Varying a nanobody against a WbuC cupin protein

The binder covers a patch of strands and loops on a cupin fold metalloprotein, the WbuC cupin domain-containing protein from unclassified Spirochaetota. The patch mixes charged side chains with proline rings, aromatic rings and exposed backbone. The binder is a 125-residue nanobody. Every structure and binding effect described here, however plausible, is computed rather than measured.

Target sequence: MDDYQIISFRTINDLISSAKRSPRLRRNLNLHEPEDVIQRFLNAMTPGTYVRPHRHMNPPTAETFIVLRGRVAVVFFDDFGNITGYQDLGEKCEGKGIDLKPEIWHSVICLKDAVLFEVKQGPYRPETAKEFAEWAPPEDDVKVKDYLRYVIEKIGG

Starting nanobody: QVQLVESGGGSVQAGGSLRLSCVASGDTFDIKNMGWFRQAPGKEREGVAALITSNGKAYYADSVKGRFTVSLDNAKNTVYLQMNSLKPEDTALYYCAASEDDNVSDALGGEVDYWGQGTQVTVSA

Predicted structure:
Amino acid sequence: MDDYQIISFRTINDLISSAKRSPRLRRNLNLHEPEDVIQRFLNAMTPGTYVRPHRHMNPPTAETFIVLRGRVAVVFFDDFGNITGYQDLGEKCEGKGIDLKPEIWHSVICLKDAVLFEVKQGPYRPETAKEFAEWAPPEDDVKVKDYLRYVIEKIGG
Amino acid sequence: QVQLVESGGGSVQAGGSLRLSCVASGDTFDIKNMGWFRQAPGKEREGVAALITSNGKAYYADSVKGRFTVSLDNAKNTVYLQMNSLKPEDTALYYCAASEDDNVSDALGGEVDYWGQGTQVTVSA
Repeated sequence: MDDYQIISFRTINDLISSAKRSPRLRRNLNLHEPEDVIQRFLNAMTPGTYVRPHRHMNPPTAETFIVLRGRVAVVFFDDFGNITGYQDLGEKCEGKGIDLKPEIWHSVICLKDAVLFEVKQGPYRPETAKEFAEWAPPEDDVKVKDYLRYVIEKIGG
Repeated sequence: QVQLVESGGGSVQAGGSLRLSCVASGDTFDIKNMGWFRQAPGKEREGVAALITSNGKAYYADSVKGRFTVSLDNAKNTVYLQMNSLKPEDTALYYCAASEDDNVSDALGGEVDYWGQGTQVTVSA
């Protein structure tokens, strides 16, 4: 086994290509094992992908991500699903990344083919990893396209 | 494209057992996770069990730990869900799910690439 691996342009380009072929229009690549106390992964996203609004509360899990390529918006919500703010991150943006407290309802909108480097507190526990917002449609719901358009319009899109 | 076909659903009395099967076909080379979700009437689909296809490591929702076992036959691209000690609250439409992502949380969190059409499990008191 190698002592290290390079996150290269090829890694990034291949992951974006995989994301474009994905039914969800995004694809992750884990750099960690599930048991690791620090989760680290790449997340490639393309416009049209839907990340259901969610938070990390069980257990509370801090999350940081840096935009390596492209552009995204992080969108924040209150407990009732009202948009409370947003931050554009990445290419041609002042912000290049974001550090999220565990309690924050958020989603990520892809504005331009993007790759994020994400770090989360581990170990990974699938039964408690994400709390999805009930006021937002599940990923395979017919309402997703209209909901995405609504969110994009609210953030000035 | 990947197609997932579930079988093995049915009706059983509380305390009984059922074994679900899901066969994956098509372009299955890149599938990294397979698992099971369920949806009871009026509720959202929830993750039940998933495993990493490369090493067979399995993960379970708390509500089924100790009662359900997920397993994989890589040669047949088939994932199984052995359901023991069934309860009426296990009544649901059970879906096979598969993902090309490395992250098992996506499979249990509903962030999957492919879904089956579902197989009904009904547990009577």

Numbering is sequential along each chain and follows no antibody scheme. At the start, the binder's acidic CDR3 loop meets target R24, R26, R27 and K130 and lies against target Y124 and P126, while CDR2 reaches target P34 and E35. Each mutant carries a substitution in the binder and is compared with the parent, the best design so far.

What does L108F do to binding? Prediction: It weakens binding. In the parent, this CDR3 leucine rests on target P126. The mutant cannot be placed reliably, so poor accommodation of the rigid ring is only a guess. The parent stays.

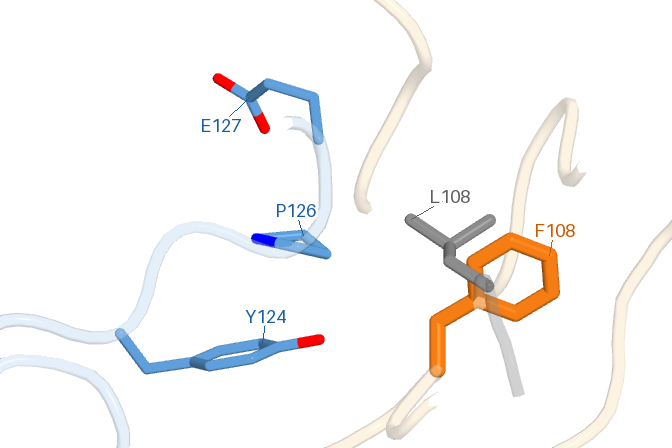
L108F laid onto the parent's pose near target Y124, P126 and E127, with the old side chain gray, the new one orange and target residues blue. These views use one predicted model apiece and draw its polar contacts as dashes; the text follows the consensus of the predictions, so the two can differ.

Does D102E improve complementarity with the target? Prediction: No, binding is about unchanged. The CDR3 aspartate lies against target L29 and N30, and its backbone hydrogen-bonds to N28 and N30. Glutamate keeps only the bond to N30, while binder E111 gains a salt bridge to target R24, perhaps offsetting the loss. The parent is kept.

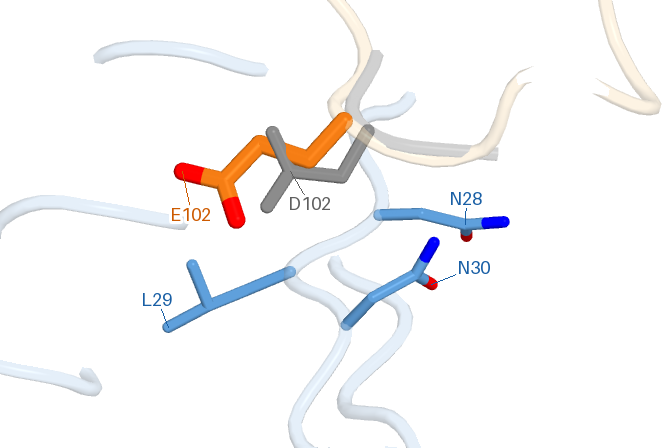
D102E beside target N28, L29 and N30.

What's G110K likely to do to binding? Prediction: Likely diminish it. This CDR3 glycine has no steady target contact, and the mutant's placement is uncertain, so contacts do not explain the result. Glycine remains.

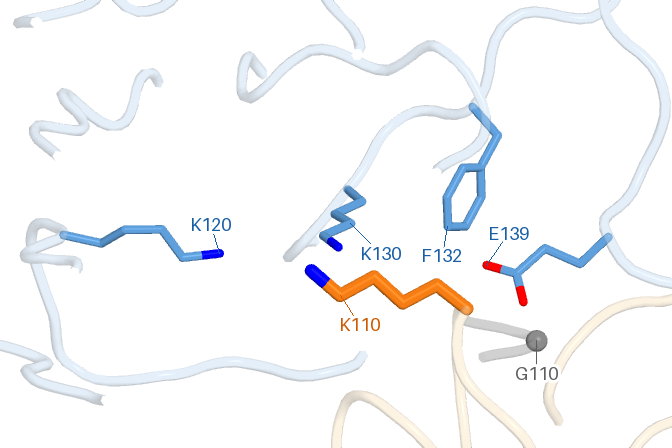
G110K laid onto the parent's pose near target K120, K130, F132 and E139.

What does D102T do to binding? Prediction: It weakens binding. Aspartate runs along target N28 to N30, whereas the mutant finds no dependable arrangement. Threonine branches close to the backbone, unlike aspartate or glutamate, and may disturb the pairing with this strand. It is dropped.

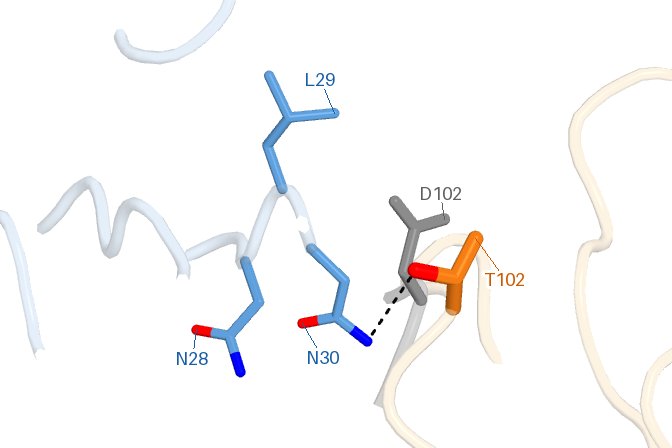
D102T beside target N28, L29 and N30.

Does Y114F improve the fit at the interface? Prediction: No, binding stays about level. Tyrosine, at the end of CDR3, leans on target P23, which phenylalanine only grazes. The hydroxyl appears to matter little, and the parent stands.

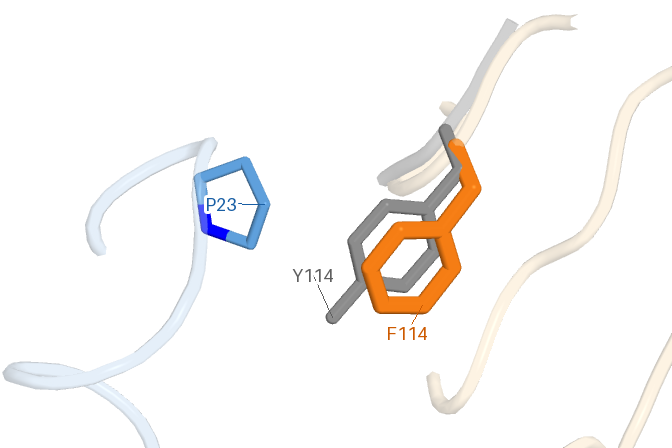
Y114F beside target P23.

What's N103R likely to do to binding? Prediction: Likely diminish it. The CDR3 asparagine just brushes target N28 and N30. A long, positive side chain may suit this spot poorly, though the mutant yields no trustworthy structure to show why. It is set aside.

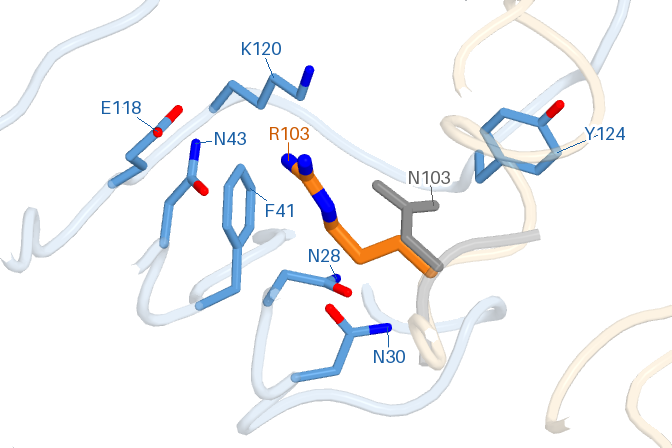
N103R among target N28, N30, F41, K120 and Y124.

What does L108M do to binding? Prediction: It strengthens binding. Leucine's packing against target P126 gives way to a faint contact with Y124, and binder S105 loses its backbone hydrogen bond to that tyrosine. These contacts do not explain the gain, although flexible methionine may be easier to accommodate than leucine or phenylalanine. L108M is carried forward.

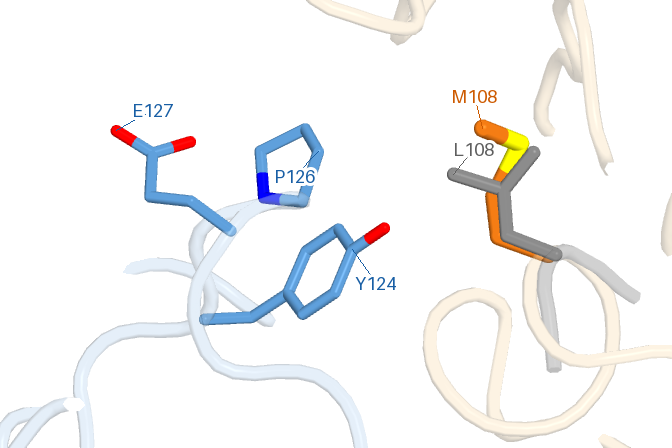
L108M near target Y124, P126 and E127.

Does N103L improve complementarity with the target? Prediction: Yes, binding improves greatly. Where asparagine only skimmed the surface, leucine packs against target Y124 and makes a backbone hydrogen bond to N30. The nanobody shifts, bringing its A50, Y59 and A61 against target Y124, E35 and E127, respectively. Binder E44, R45 and D101 lose their salt bridges to target R52, D140 and R24. Nonpolar packing around the tyrosine plausibly outweighs those charge pairs. N103L joins L108M in the parent, which now has this shifted pose.

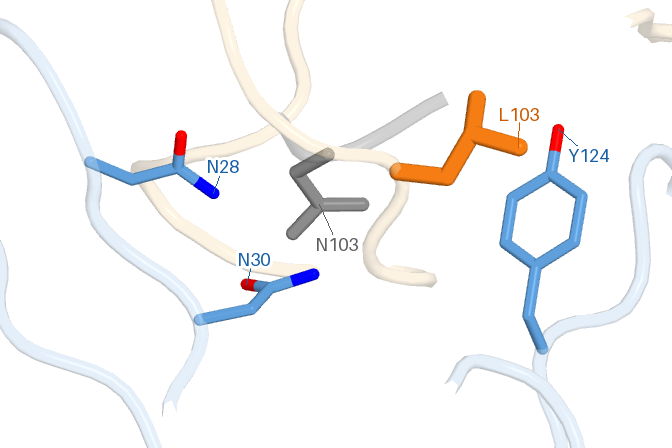
N103L near target N28, N30 and Y124.

What's Y59N likely to do to binding? Prediction: Likely diminish it sharply. This CDR2 tyrosine spreads across target P34, E35, Y124 and P126 and hydrogen-bonds to E35. The mutant has no convincing placement, and asparagine is probably too small and polar to replace the ring. Tyrosine stays.

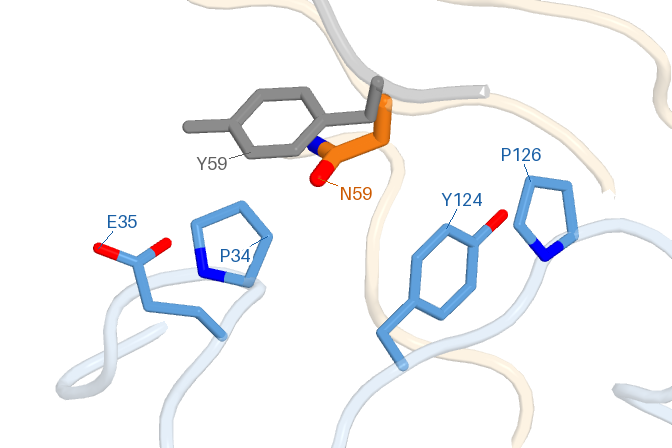
Y59N among target P34, E35, Y124 and P126.

What does Y59F do to binding? Prediction: Nothing notable; binding holds steady. Phenylalanine loses the hydrogen bond to target E35 but preserves the packing. Together with Y59N, this suggests that the ring matters much more than the hydroxyl. The parent is unchanged.

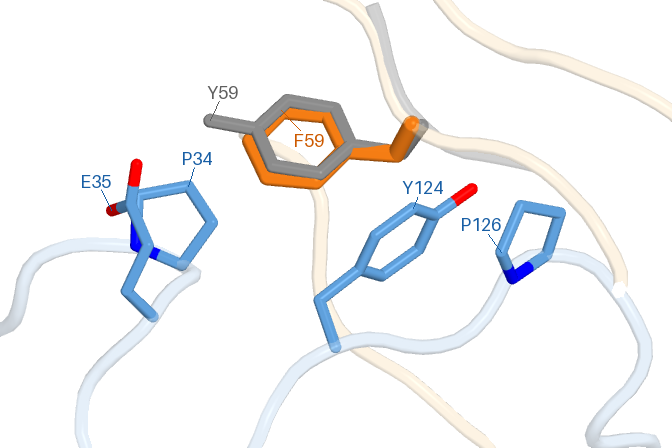
Y59F among target P34, E35, Y124 and P126.

Does D106V improve the fit at the interface? Prediction: No, binding worsens greatly. The CDR3 aspartate nestles among target H56, T128, A129 and K130, hydrogen-bonding to H56 and the K130 backbone, while its own backbone bonds to target H56 and K120. Valine's side chain cannot make hydrogen bonds, a likely cause, though the mutant's pose is unresolved. Aspartate is retained.

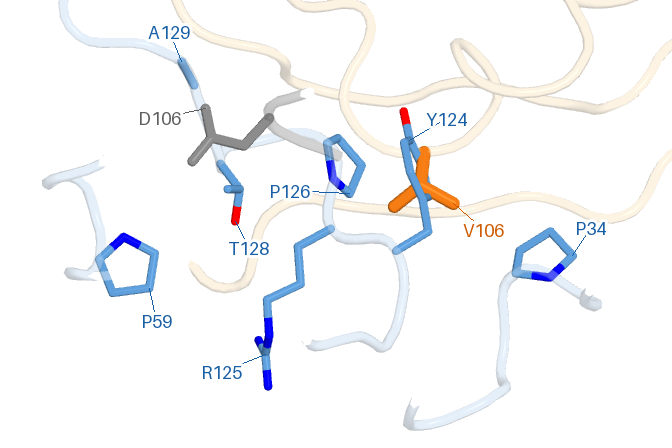
D106V laid onto the parent's pose, with target P59, Y124, R125, T128 and A129.

What's S105W likely to do to binding? Prediction: Likely diminish it. The CDR3 serine fits against target Y124 and T128 and hydrogen-bonds to Q39 and the R125 backbone. Tryptophan makes only glancing contacts, and neighboring binder D106 loses its hold on target H56. Despite gains elsewhere in CDR3, the bulky ring seems to unseat this stretch. Serine stays.

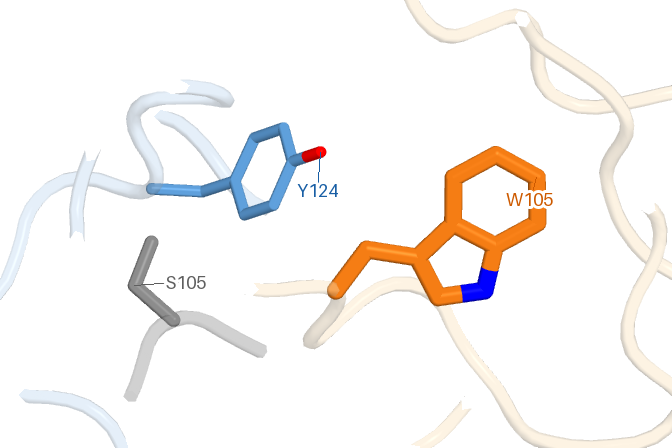
S105W near target Y124, with the parent laid onto the mutant's pose.

What does G109T do to binding? Prediction: Nothing notable. Threonine packs against target N28 and N43, which the CDR3 glycine hardly reaches. However, binder S105 loses contacts with target Y124 and R125, and binder D106 comes near the like-charged target E63. Gains and losses may cancel, and the parent keeps glycine.

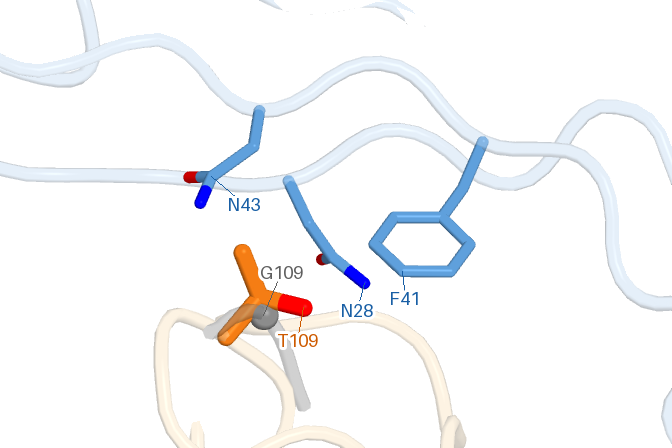
G109T near target N28, F41 and N43.

Does L103R improve complementarity with the target? Prediction: No, binding becomes far worse. Arginine gives up leucine's contact with target Y124 and lies against N28 and F41, close to the positive K120. The pose shifts, parting binder A50 from target Y124 and binder Y59 from target E35. Lost packing and charge repulsion probably both contribute, and repulsion would also fit N103R. Leucine remains.

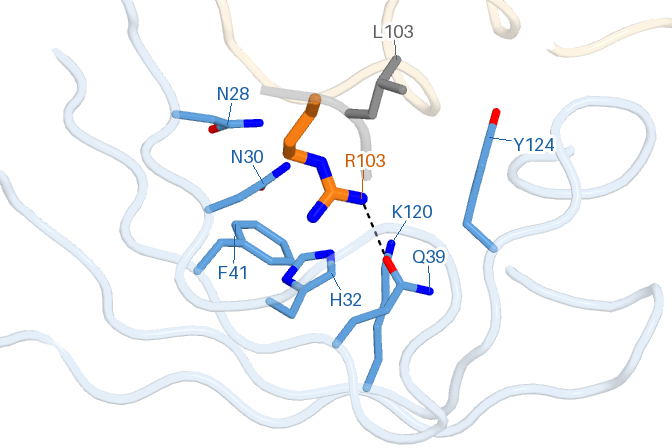
L103R among target N28, N30, F41, K120 and Y124.

What's D102E likely to do to binding in the current parent? Prediction: Likely enhance it. Glutamate keeps aspartate's hydrogen bonds to target N28 and N30 and extends its packing to L29. Binder D106 gains a hydrogen bond to target T61 and a salt bridge to K120, although binder D101 and M108 lose hydrogen bonds. The extra reach, neutral earlier, appears useful in the shifted pose. D102E is carried forward.

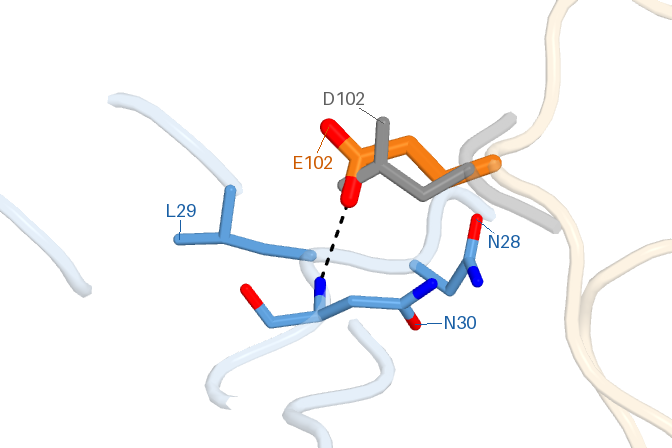
D102E in the current parent, beside target N28, L29 and N30.

What does V104L do to binding? Prediction: It weakens binding. The CDR3 valine touches target Q39 and F41, while leucine keeps only F41. Binder S105 also leaves target T128, and binder D106 loses hydrogen bonds to target H56 and T61. The longer side chain may push its neighbors out of place. Valine stays.

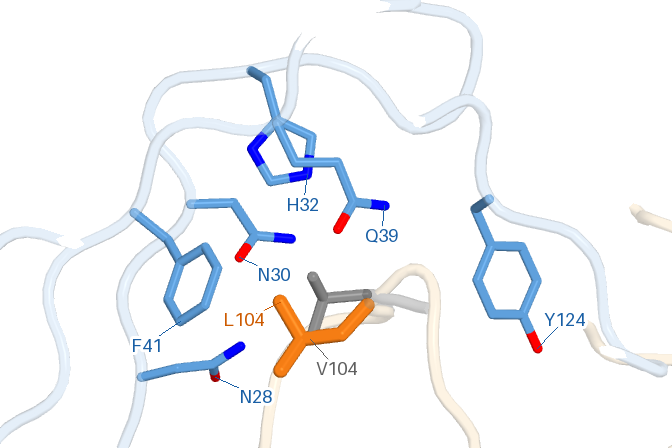
V104L among target H32, Q39, F41 and Y124.

Does K57Y improve the fit at the interface? Prediction: No, binding worsens greatly. This CDR2 lysine forms a salt bridge with target E35. Tyrosine touches and hydrogen-bonds to E35 but offers no opposite charge, and binder A50 and S105 lose their packing against target Y124. The charge pair may help seat the wider interface. Lysine is kept.

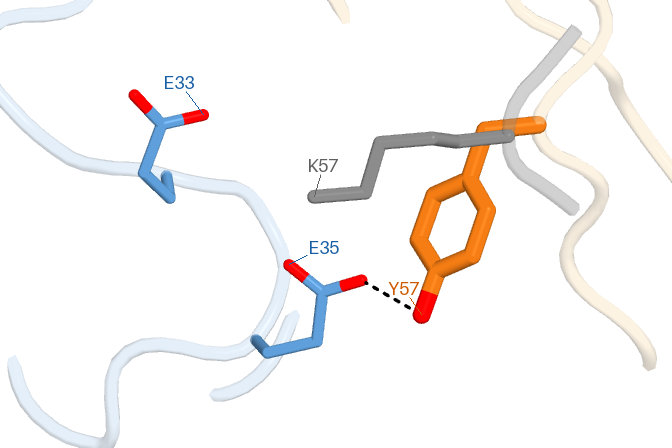
K57Y near target E33 and E35.

What's M108S likely to do to binding? Prediction: Likely nothing. Methionine now lies against target M45, V51 and V108, whereas serine makes only light contacts with polar target residues such as N43, E63 and E118. The contacts do not explain why losing that nonpolar packing costs so little. The parent keeps methionine.

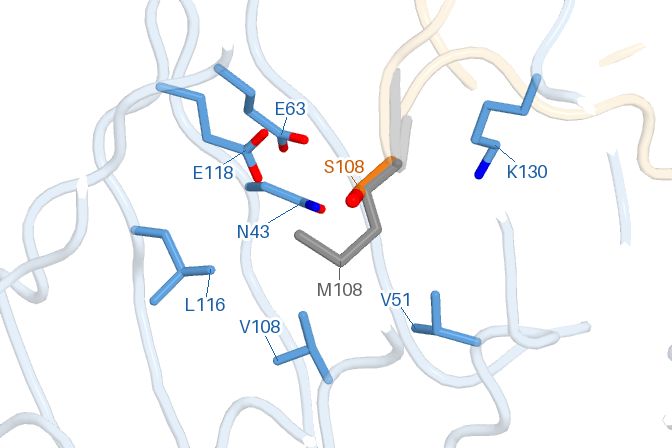
M108S among target N43, V51, E63, V108 and E118.

The best design overall is D102E/N103L/L108M. It is predicted to bind far better than the starting nanobody, and its interface is modelled with confidence.

Final nanobody: QVQLVESGGGSVQAGGSLRLSCVASGDTFDIKNMGWFRQAPGKEREGVAALITSNGKAYYADSVKGRFTVSLDNAKNTVYLQMNSLKPEDTALYYCAASEDELVSDAMGGEVDYWGQGTQVTVSA

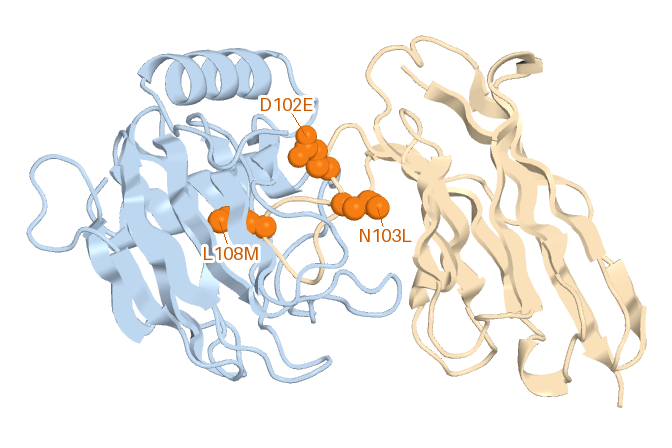
The whole final complex, with the target pale blue, the binder pale orange and the D102E/N103L/L108M side chains as orange spheres.

The predictions favor an interface carried by the middle of CDR3 and supported by CDR2. In CDR3, they favor nonpolar leucine at 103 against target Y124, compact valine at 104 against target Q39 and F41, small polar serine at 105, and aspartate at 106 bonding to target H56, T61 and K120. In this pose, glutamate at binder 102 suits the target strand from N28 to N30. In CDR2, they favor a positive charge at 57 facing target E35 and an aromatic ring at 59, with or without a hydroxyl. The binder's acidic E100, D101, E111 and D113 pair with the target's basic patch, though their contribution is untested.

There is latitude for methionine or serine at binder 108, glycine or threonine at 109, and tyrosine or phenylalanine at 114. The predictions disfavor arginine at binder 103, extra bulk at 104 or 105, and removal of the charge at 57, the ring at 59 or the carboxylate at 106. In the starting design, they also disfavor threonine at 102, phenylalanine at 108 and lysine at 110.